Side-chain swaps in an antibody Fv against 2'-5' RNA ligase

The surface of 2'-5' RNA ligase that this antibody Fv covers is built largely from loops and strands, and takes in the N-terminus and part of the charged C-terminal tail. All structures here are computed, and every verdict on binding comes from prediction rather than measurement.

The target sequence: MHSLELLLDPASDEAVRDEWRVLSAAGLPSQGDHAGTSNAPHVTLVARPGLDPAADPRLLPLSAALPLPAELGGLLLFGAPPRGLVLVRPVVVTGELLDLHARVHESLGGAGDVPHTVPGRWTPHVTLASRLTPEQVARAVDALADADIPSTRPVVLSQLRRWDPSTGAIIALGPVTADEGDGAGRRPRRSGERTRDGLE

The starting Fv: VH: QVQLKESGPGLVAPSQSLSITCTVSGFLLDDFGVNWIRQPPGKGLEWLGMIEDDGEKFYNSALKSRLSITKDNSKSQVFLKMNSLQTDDTARYYCARTLSIEGLDVAPDYWGQGTLVTVSA VL: DIQMTQTTSSLSASLGDRVTISCRASHDIDNLLNWYQQKPDGTLKLLIYYAENLMSGVPSRFSGSGSGTDYSLTISNLEQEDVATYFCQQQFTDPATFGGGTKLEIK

Here is the predicted structure of the unmutated complex.
Amino acid sequence: MHSLELLLDPASDEAVRDEWRVLSAAGLPSQGDHAGTSNAPHVTLVARPGLDPAADPRLLPLSAALPLPAELGGLLLFGAPPRGLVLVRPVVVTGELLDLHARVHESLGGAGDVPHTVPGRWTPHVTLASRLTPEQVARAVDALADADIPSTRPVVLSQLRRWDPSTGAIIALGPVTADEGDGAGRRPRRSGERTRDGLE
Amino acid sequence: QVQLKESGPGLVAPSQSLSITCTVSGFLLDDFGVNWIRQPPGKGLEWLGMIEDDGEKFYNSALKSRLSITKDNSKSQVFLKMNSLQTDDTARYYCARTLSIEGLDVAPDYWGQGTLVTVSA
Amino acid sequence: DIQMTQTTSSLSASLGDRVTISCRASHDIDNLLNWYQQKPDGTLKLLIYYAENLMSGVPSRFSGSGSGTDYSLTISNLEQEDVATYFCQQQFTDPATFGGGTKLEIK
Repeated sequence: MHSLELLLDPASDEAVRDEWRVLSAAGLPSQGDHAGTSNAPHVTLVARPGLDPAADPRLLPLSAALPLPAELGGLLLFGAPPRGLVLVRPVVVTGELLDLHARVHESLGGAGDVPHTVPGRWTPHVTLASRLTPEQVARAVDALADADIPSTRPVVLSQLRRWDPSTGAIIALGPVTADEGDGAGRRPRRSGERTRDGLE
Repeated sequence: QVQLKESGPGLVAPSQSLSITCTVSGFLLDDFGVNWIRQPPGKGLEWLGMIEDDGEKFYNSALKSRLSITKDNSKSQVFLKMNSLQTDDTARYYCARTLSIEGLDVAPDYWGQGTLVTVSA
Repeated sequence: DIQMTQTTSSLSASLGDRVTISCRASHDIDNLLNWYQQKPDGTLKLLIYYAENLMSGVPSRFSGSGSGTDYSLTISNLEQEDVATYFCQQQFTDPATFGGGTKLEIK
């Protein structure tokens, strides 16, 4: 599944990765257990069987809405028992976030979106873990509480990217920062190997 | 290019064990789950079980006592073992990759061509 | 287990026709319903996932619809290459289960 994703700023990214590590240390499924350099906390804007790279020039200007202050809410479950539960944190929905989401979909045009990513039917979120049982969810709640992980946190949505699962490639869609301009060769590396469940 | 290919024994005697190897290319087993599905001649498809990217295994409860699924990520191979074969285990056996969206397993997306296993005295 | 029923086991149609294949689940499967094409040589291909979403490279003459327990695959402008058996499959809970299949032939 090809996707367009919002990345978090470095501080927010590290905070989510701390949650991933808490789950992994507790012996639970965790998004942090997925291999590869493109595995990062993110919010999915679009998921489709294919995304044409020719659309990238139309998407790049939309990154001008970033950085975008946001908030992660309390724990939320997707999926179904007995083993398909997905533990996430929703992004608190604001007019600015919904506007960005709508503009991305308008710029792409077309159809083939996974239904829960369509404007008006979107639940923005950051994934913590997948393929959980109900018993594992209960343990995850306890592990996060025991580690003093706050129930909500401010975050910054900072970058737009496209993920191509056929090659494992990550295409940065901006915005460009001053630090990236000075750090030649330090941009996120493309990789050729990934499940895109909150990752690379 | 995503590809899966099953390799099995062809003919097996009743009460013996079946071993089938699924060799994959164009993706990493570290990143994708793999399903096993069979189809008896002239009949429908039956899901046997699967192994996830992290190595967790899930089995059809009707067959669980006879099944074992393992993998070797470094060799790009997934293994199916089935014990106590009977003639009604005659089928074409397929391996298939798992499509996942946002942590949800959605479908077996790419399939091998299947390998026929005949259980006959 | 969730039982998947395809009441039509075979269907005959002419080139250019529009055909609809039905699938019923014994329980609500929350649109986690997939459609497969099996060619006569046994090759399987995912056409539609999550009830209505086309896989990359699948012709737009294929479409999926439905919700809850009732789902359909529609093939418009039927072509010779569409001769196959079509299966629905639910991914809502283990074990994943398949319909009995609908064999499509061209007159």

Residues are numbered sequentially along each chain, not by an antibody convention. At the start, acidic residues of CDR-H2 pair with target Arg83 and Arg131, CDR-H3 reaches target Met1, Thr44, Val114 and His125, and CDR-H1 lies against the tail. Each mutant is compared with the template, the best design so far, which is initially the starting Fv.

Heavy-chain D31F is, by prediction, probably a better binder. Asp31, in CDR-H1, lies against target Arg194 and Thr195 and hydrogen bonds to the Arg194 backbone. With Phe31 the pose shifts: the ring settles against target Trp163, Pro165 and Gly168, and heavy-chain Leu28 reaches target Thr167. Tryptophan and proline offer broad nonpolar faces, which likely suit a ring better than a carboxylate. This mutant becomes the template.

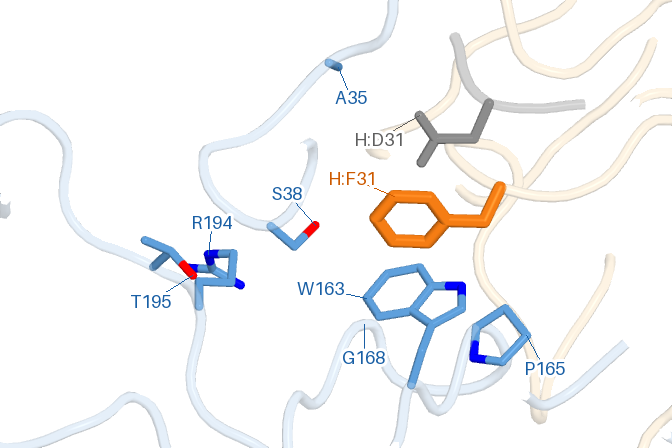
Heavy-chain D31F, with the old side chain gray, the new one orange, and target residues including Trp163, Pro165 and Arg194 blue. Each close-up shows one of several predicted models, with close polar atoms joined by dashes; only those that persist from model to model count as bonds in the text.

For predicted binding, heavy-chain E102Y is harmful. Glu102, in CDR-H3, hydrogen bonds to target Thr44 and His125. In a shifted pose, tyrosine rests against target Phe78, His116 and His125 and bonds to the His116 backbone. These contacts apparently do not replace what the carboxylate provides at this polar site, so Glu102 stays.

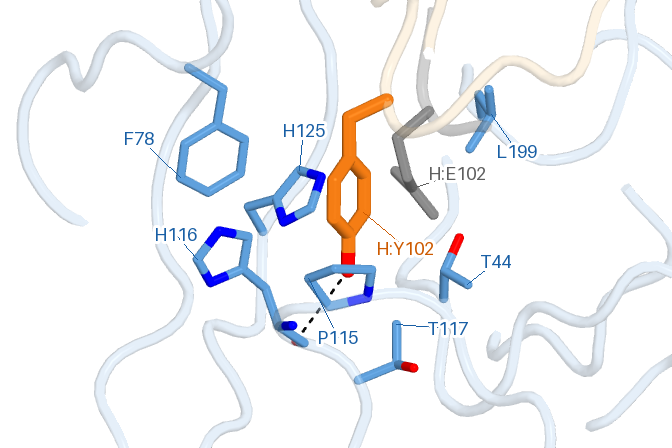
Heavy-chain E102Y with target Thr44, Phe78, His116 and His125.

With light-chain Y49I in place, the Fv is expected to match the template. Tyr49, a framework residue, touches target Pro49 and hydrogen bonds to the backbone of target Gly112, whereas isoleucine makes no lasting contact. The contacts do not explain why this loss is tolerated. The template keeps Tyr49.

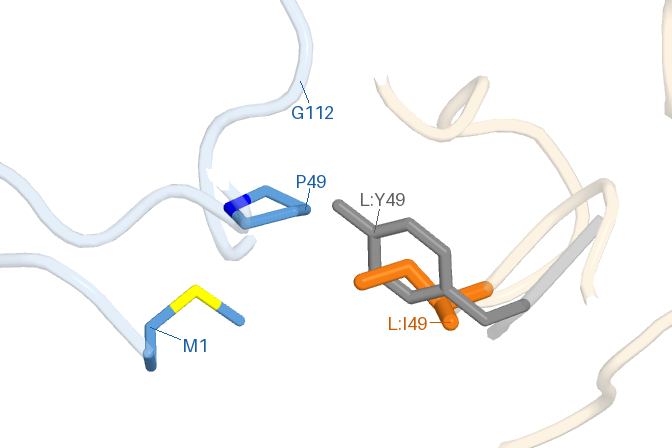
Light-chain Y49I with target Met1, Pro49 and Gly112.

The prediction for light-chain F92L is probably better binding. Phe92, in CDR-L3, sits against target Ala80, which the smaller leucine only grazes. No new contact accounts for the gain. Leu92 is carried forward.

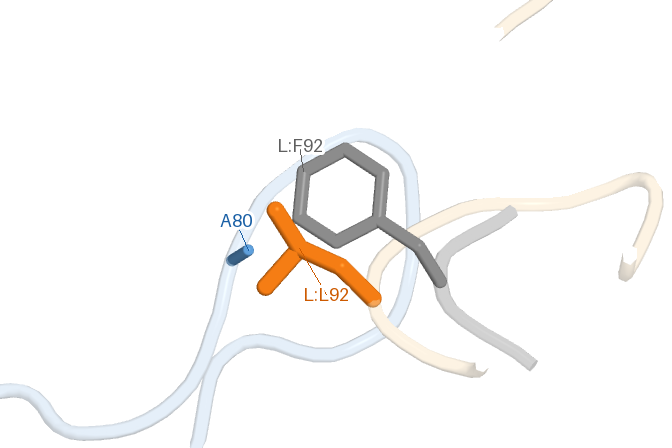
Light-chain F92L beside target Ala80.

Heavy-chain D54F harms modelled binding. Asp54, in CDR-H2, forms a salt bridge with target Arg131. Phenylalanine instead leans on that arginine and target His34, while heavy-chain Asp105 takes up a bridge to Arg131. A small acid seems to suit this basic neighbourhood better than a bulky ring, and Asp54 stays.

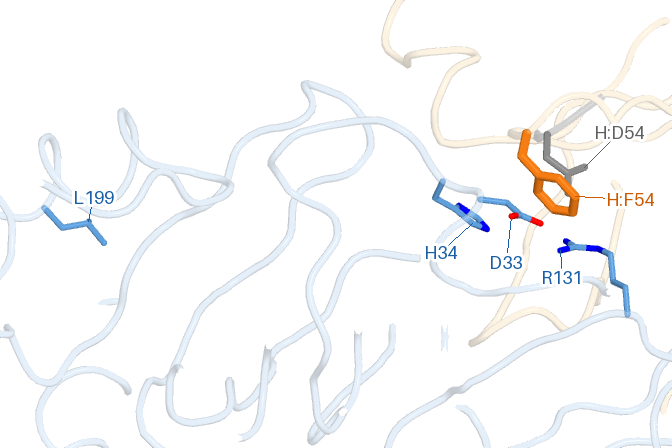
Heavy-chain D54F with target Asp33, His34 and Arg131.

With light-chain Y49I made again, now alongside Leu92, the Fv is predicted to underperform the template. Isoleucine gives up tyrosine's contacts with target Pro49 and Gly112, including the backbone hydrogen bond. In this template Tyr49 also nestles against Gly112, so there may be more to lose. It is retained, and we see that a swap neutral in one background can cost something in another.

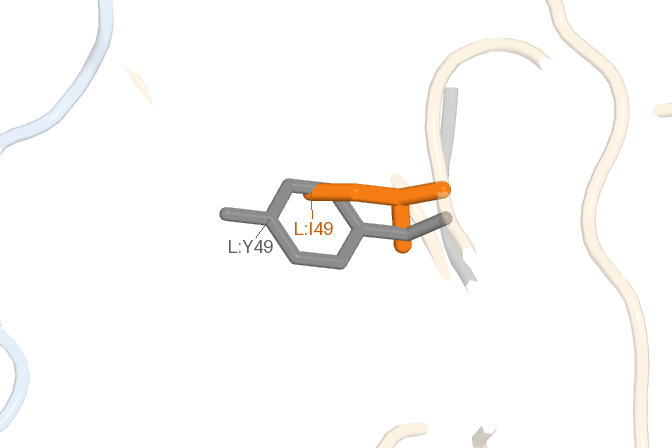
Light-chain Y49I, with the old binder laid onto the new pose and no target residue near enough to draw.

Heavy-chain D105P is computed to be a probable improvement. Asp105, in CDR-H3, has no stable partner on the target, and proline only brushes target Arg83. The gains lie elsewhere: heavy-chain Glu102 meets target Val86 and bonds through its backbone to target Ser130, and heavy-chain Glu56 pairs with target Arg131. Proline restricts the backbone, so it may hold the loop in a useful shape. Pro105 joins the template.

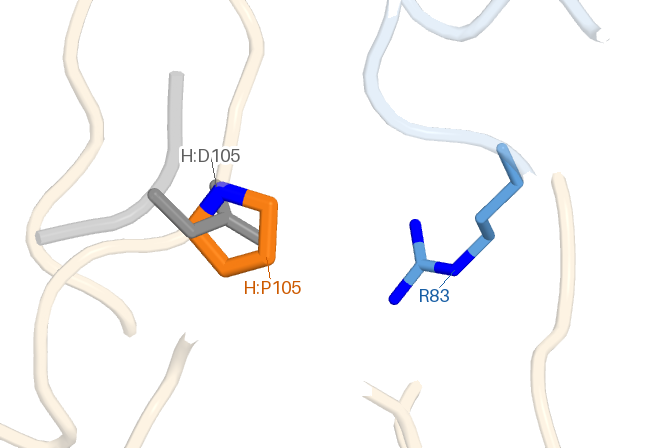
Heavy-chain D105P near target Arg83.

For predicted binding, heavy-chain L99I is inconsequential. Both isomers at this CDR-H3 position cover target Met1 and Pro49, suggesting that this nonpolar patch is indifferent to branching. Heavy-chain Glu52, Asp53 and Glu56 lose their salt bridges to target Arg131, perhaps offset by new contacts such as heavy-chain Met50 against target Arg83. The template is unchanged.

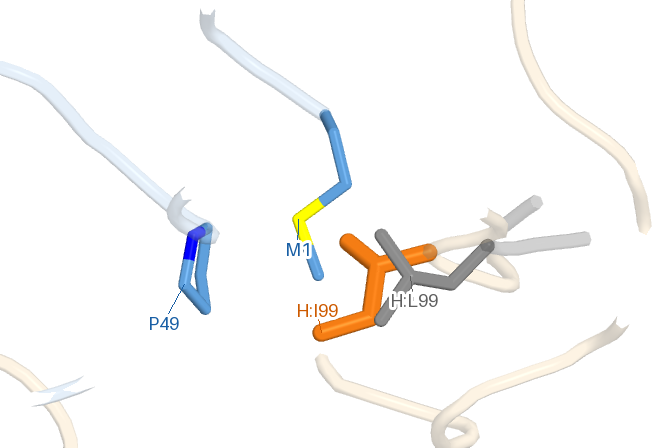
Heavy-chain L99I with target Met1 and Pro49.

With heavy-chain L99Y, the modelled Fv appears to match the template. Tyrosine keeps target Met1 but loses Pro49, and the pose shifts, trading several contacts elsewhere. The site seems to accommodate a ring without rewarding it, so Leu99 stays.

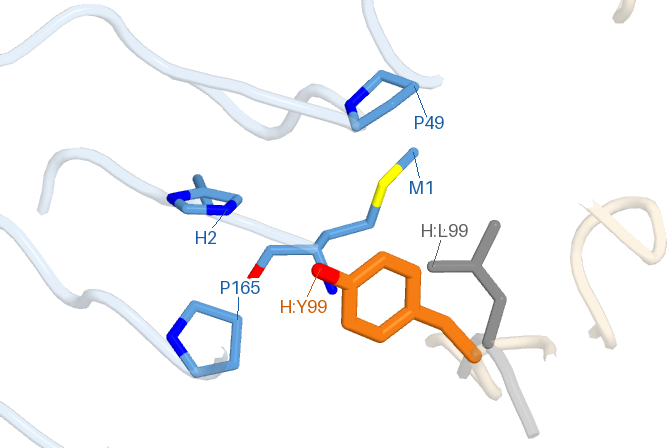
Heavy-chain L99Y with target Met1, His2, Pro49 and Pro165.

Heavy-chain F31L is, by prediction, probably a worse binder. Leucine still meets target Trp163 and Pro165 but no longer reaches Gly168. The bridge from heavy-chain Glu56 to target Arg131 also goes, though neutral mutants lose it too. The likelier lesson is that this patch prefers the breadth of an aromatic ring to hydrophobicity alone. Phe31 remains.

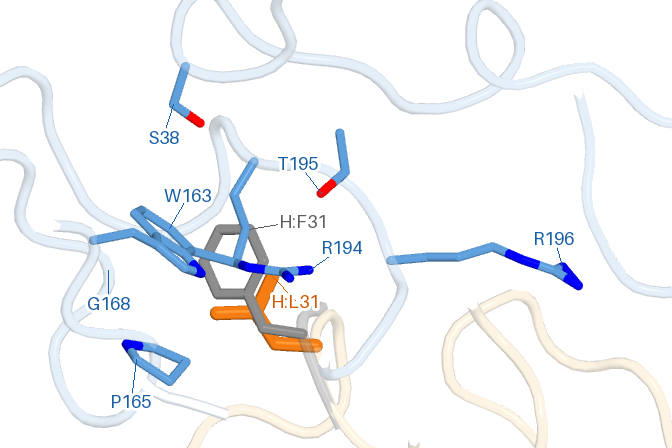
Heavy-chain F31L with target Trp163, Pro165 and Gly168.

Heavy-chain F58Y makes little difference to computed binding. Either ring at this CDR-H2 position lies against target Arg83. The hydroxyl adds a hydrogen bond to it, while heavy-chain Glu56 loses its bridge to target Arg131. These changes may cancel, or the new bond may merely replace one to water. The swap is not kept.

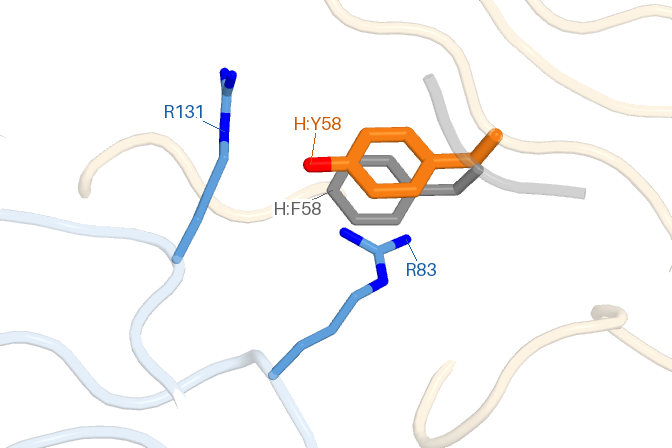
Heavy-chain F58Y with target Arg83 and Arg131.

With heavy-chain I101Y and light-chain N53V and L92F together, the Fv is predicted to outbind the template by a wide margin. In CDR-H3, Ile101 touches only target Val114, whereas Tyr101 spans Met1, Ala47, Val114 and Thr117. In CDR-L2, Val53 sits firmly against target Gly112 and Pro115, which asparagine only skims. The restored Phe92 covers target Ala80, Pro82 and Arg83.

Elsewhere, the backbone of heavy-chain Pro105 bonds to target Arg83 and light-chain Glu52 pairs with target Arg121, while a few contacts go, including that of heavy-chain Phe58 with Arg83. Fuller coverage of nonpolar surface plausibly explains the gain, but no single swap can take the credit. All three enter the template.

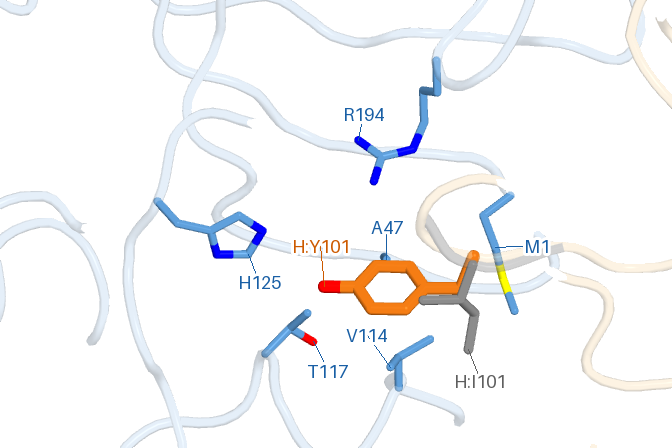
Heavy-chain I101Y with target Met1, Ala47, Val114 and Thr117.

The mutant combining heavy-chain F58L, Y101K and G103P is predicted to be a far worse binder. Leu58 loses a glancing contact with target Arg131. Lys101 keeps target Met1 and Ala47 but exchanges Val114 and Thr117 for Glu200 and a hydrogen bond to Thr44. Pro103 meets target Phe78, Gly79 and Leu199, whereas glycine lies lightly by Ser130 and Arg131. The pose shifts, and heavy-chain Glu102 leaves target Val86 and His125 for Arg131. A new charge and a rigid residue flanking Glu102 may distort the loop, though the swaps cannot be judged separately. None is kept.

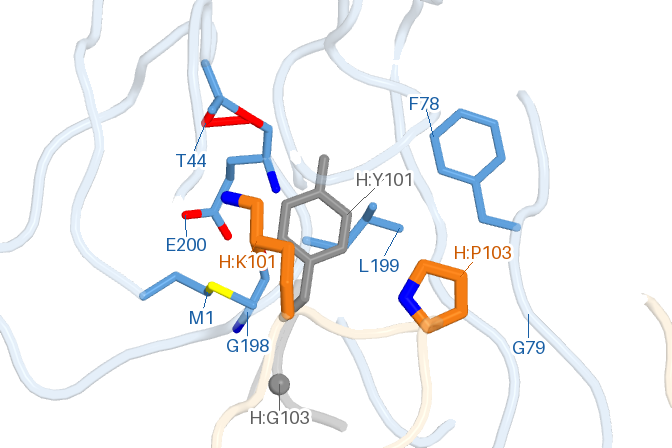
Heavy-chain Y101K and G103P with target Met1, Thr44, Phe78, Gly79, Leu199 and Glu200.

For expected binding, heavy-chain L99M, L104Q and V106I, all in CDR-H3, are together inconsequential. Met99 covers target Met1 and Pro49 as leucine does. Gln104 keeps target Arg83 and Arg131 and adds a hydrogen bond to the Gly84 backbone. Ile106 meets target Met1, whereas valine just brushes Arg83. Losses elsewhere, at target Ser166 and Ala80, may balance these additions. The template stands.

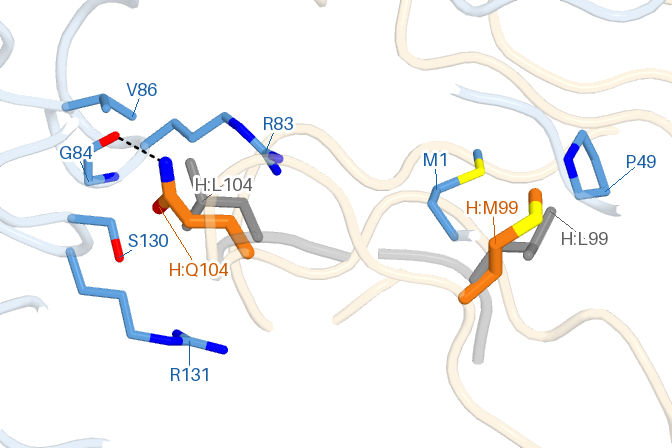
Heavy-chain L104Q and L99M with target Met1, Pro49, Arg83, Gly84 and Arg131.

With heavy-chain E52L and L99I and light-chain P95L in place, the Fv is predicted to match the template. Leu52 gives up the salt bridge to target Arg131, Ile99 keeps target Met1 and Pro49, and neither residue at light-chain 95 engages the target. A new bridge from heavy-chain Asp53 to target Arg196 may compensate. These swaps are not carried forward.

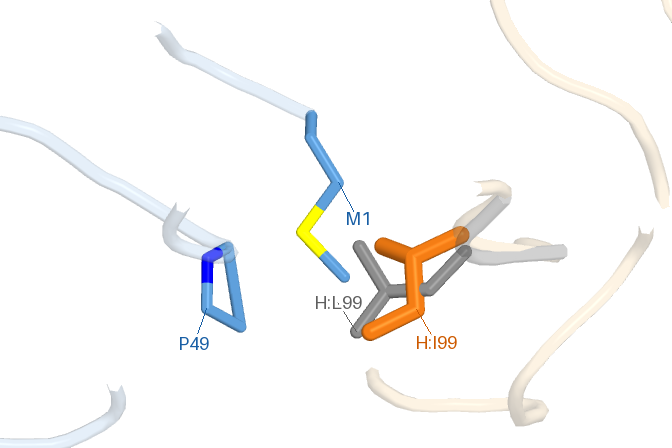
Heavy-chain L99I against target Met1 and Pro49.

The best design overall carries heavy-chain D31F, I101Y and D105P and light-chain N53V, with light-chain position 92 back at phenylalanine. It is predicted to bind far better than the start, and its interface is modelled with confidence.

Its sequence: VH: QVQLKESGPGLVAPSQSLSITCTVSGFLLDFFGVNWIRQPPGKGLEWLGMIEDDGEKFYNSALKSRLSITKDNSKSQVFLKMNSLQTDDTARYYCARTLSYEGLPVAPDYWGQGTLVTVSA VL: DIQMTQTTSSLSASLGDRVTISCRASHDIDNLLNWYQQKPDGTLKLLIYYAEVLMSGVPSRFSGSGSGTDYSLTISNLEQEDVATYFCQQQFTDPATFGGGTKLEIK

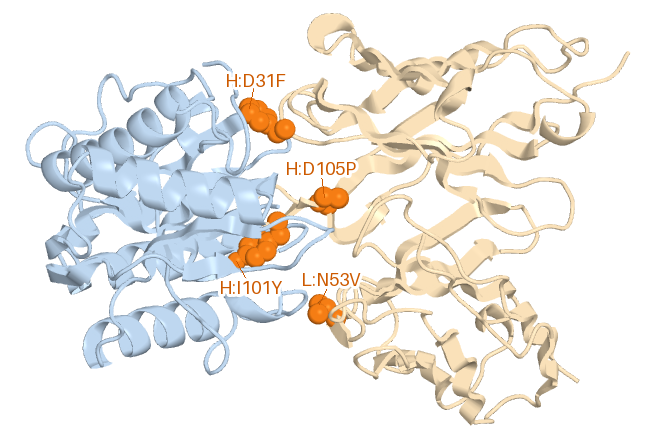
The whole final complex, with the target pale blue, the Fv pale orange, and side chains that differ from the start as orange spheres.

Against this target, the predictions favor aromatic side chains on the nonpolar patches. The clearest case is heavy-chain Phe31 on target Trp163 and Pro165, where both aspartate and leucine fare worse. Heavy-chain Tyr101 and light-chain Val53 and Phe92 are favored as a set, although leucine does better at 92 in an earlier background. Light-chain Tyr49 is worth keeping for its reach to the target backbone. In CDR-H3, the predictions favor Glu102 for hydrogen bonding at target His125, and Pro105, which probably shapes the loop.

Heavy-chain position 99 accepts several hydrophobic side chains, heavy-chain 58 takes phenylalanine or tyrosine, and several salt bridges to target Arg131 come and go at little predicted cost. The changes to avoid are bulky rings in place of heavy-chain Asp54 or Glu102, loss of the ring at heavy-chain 31 or light-chain 49, and the combination of heavy-chain Leu58, Lys101 and Pro103.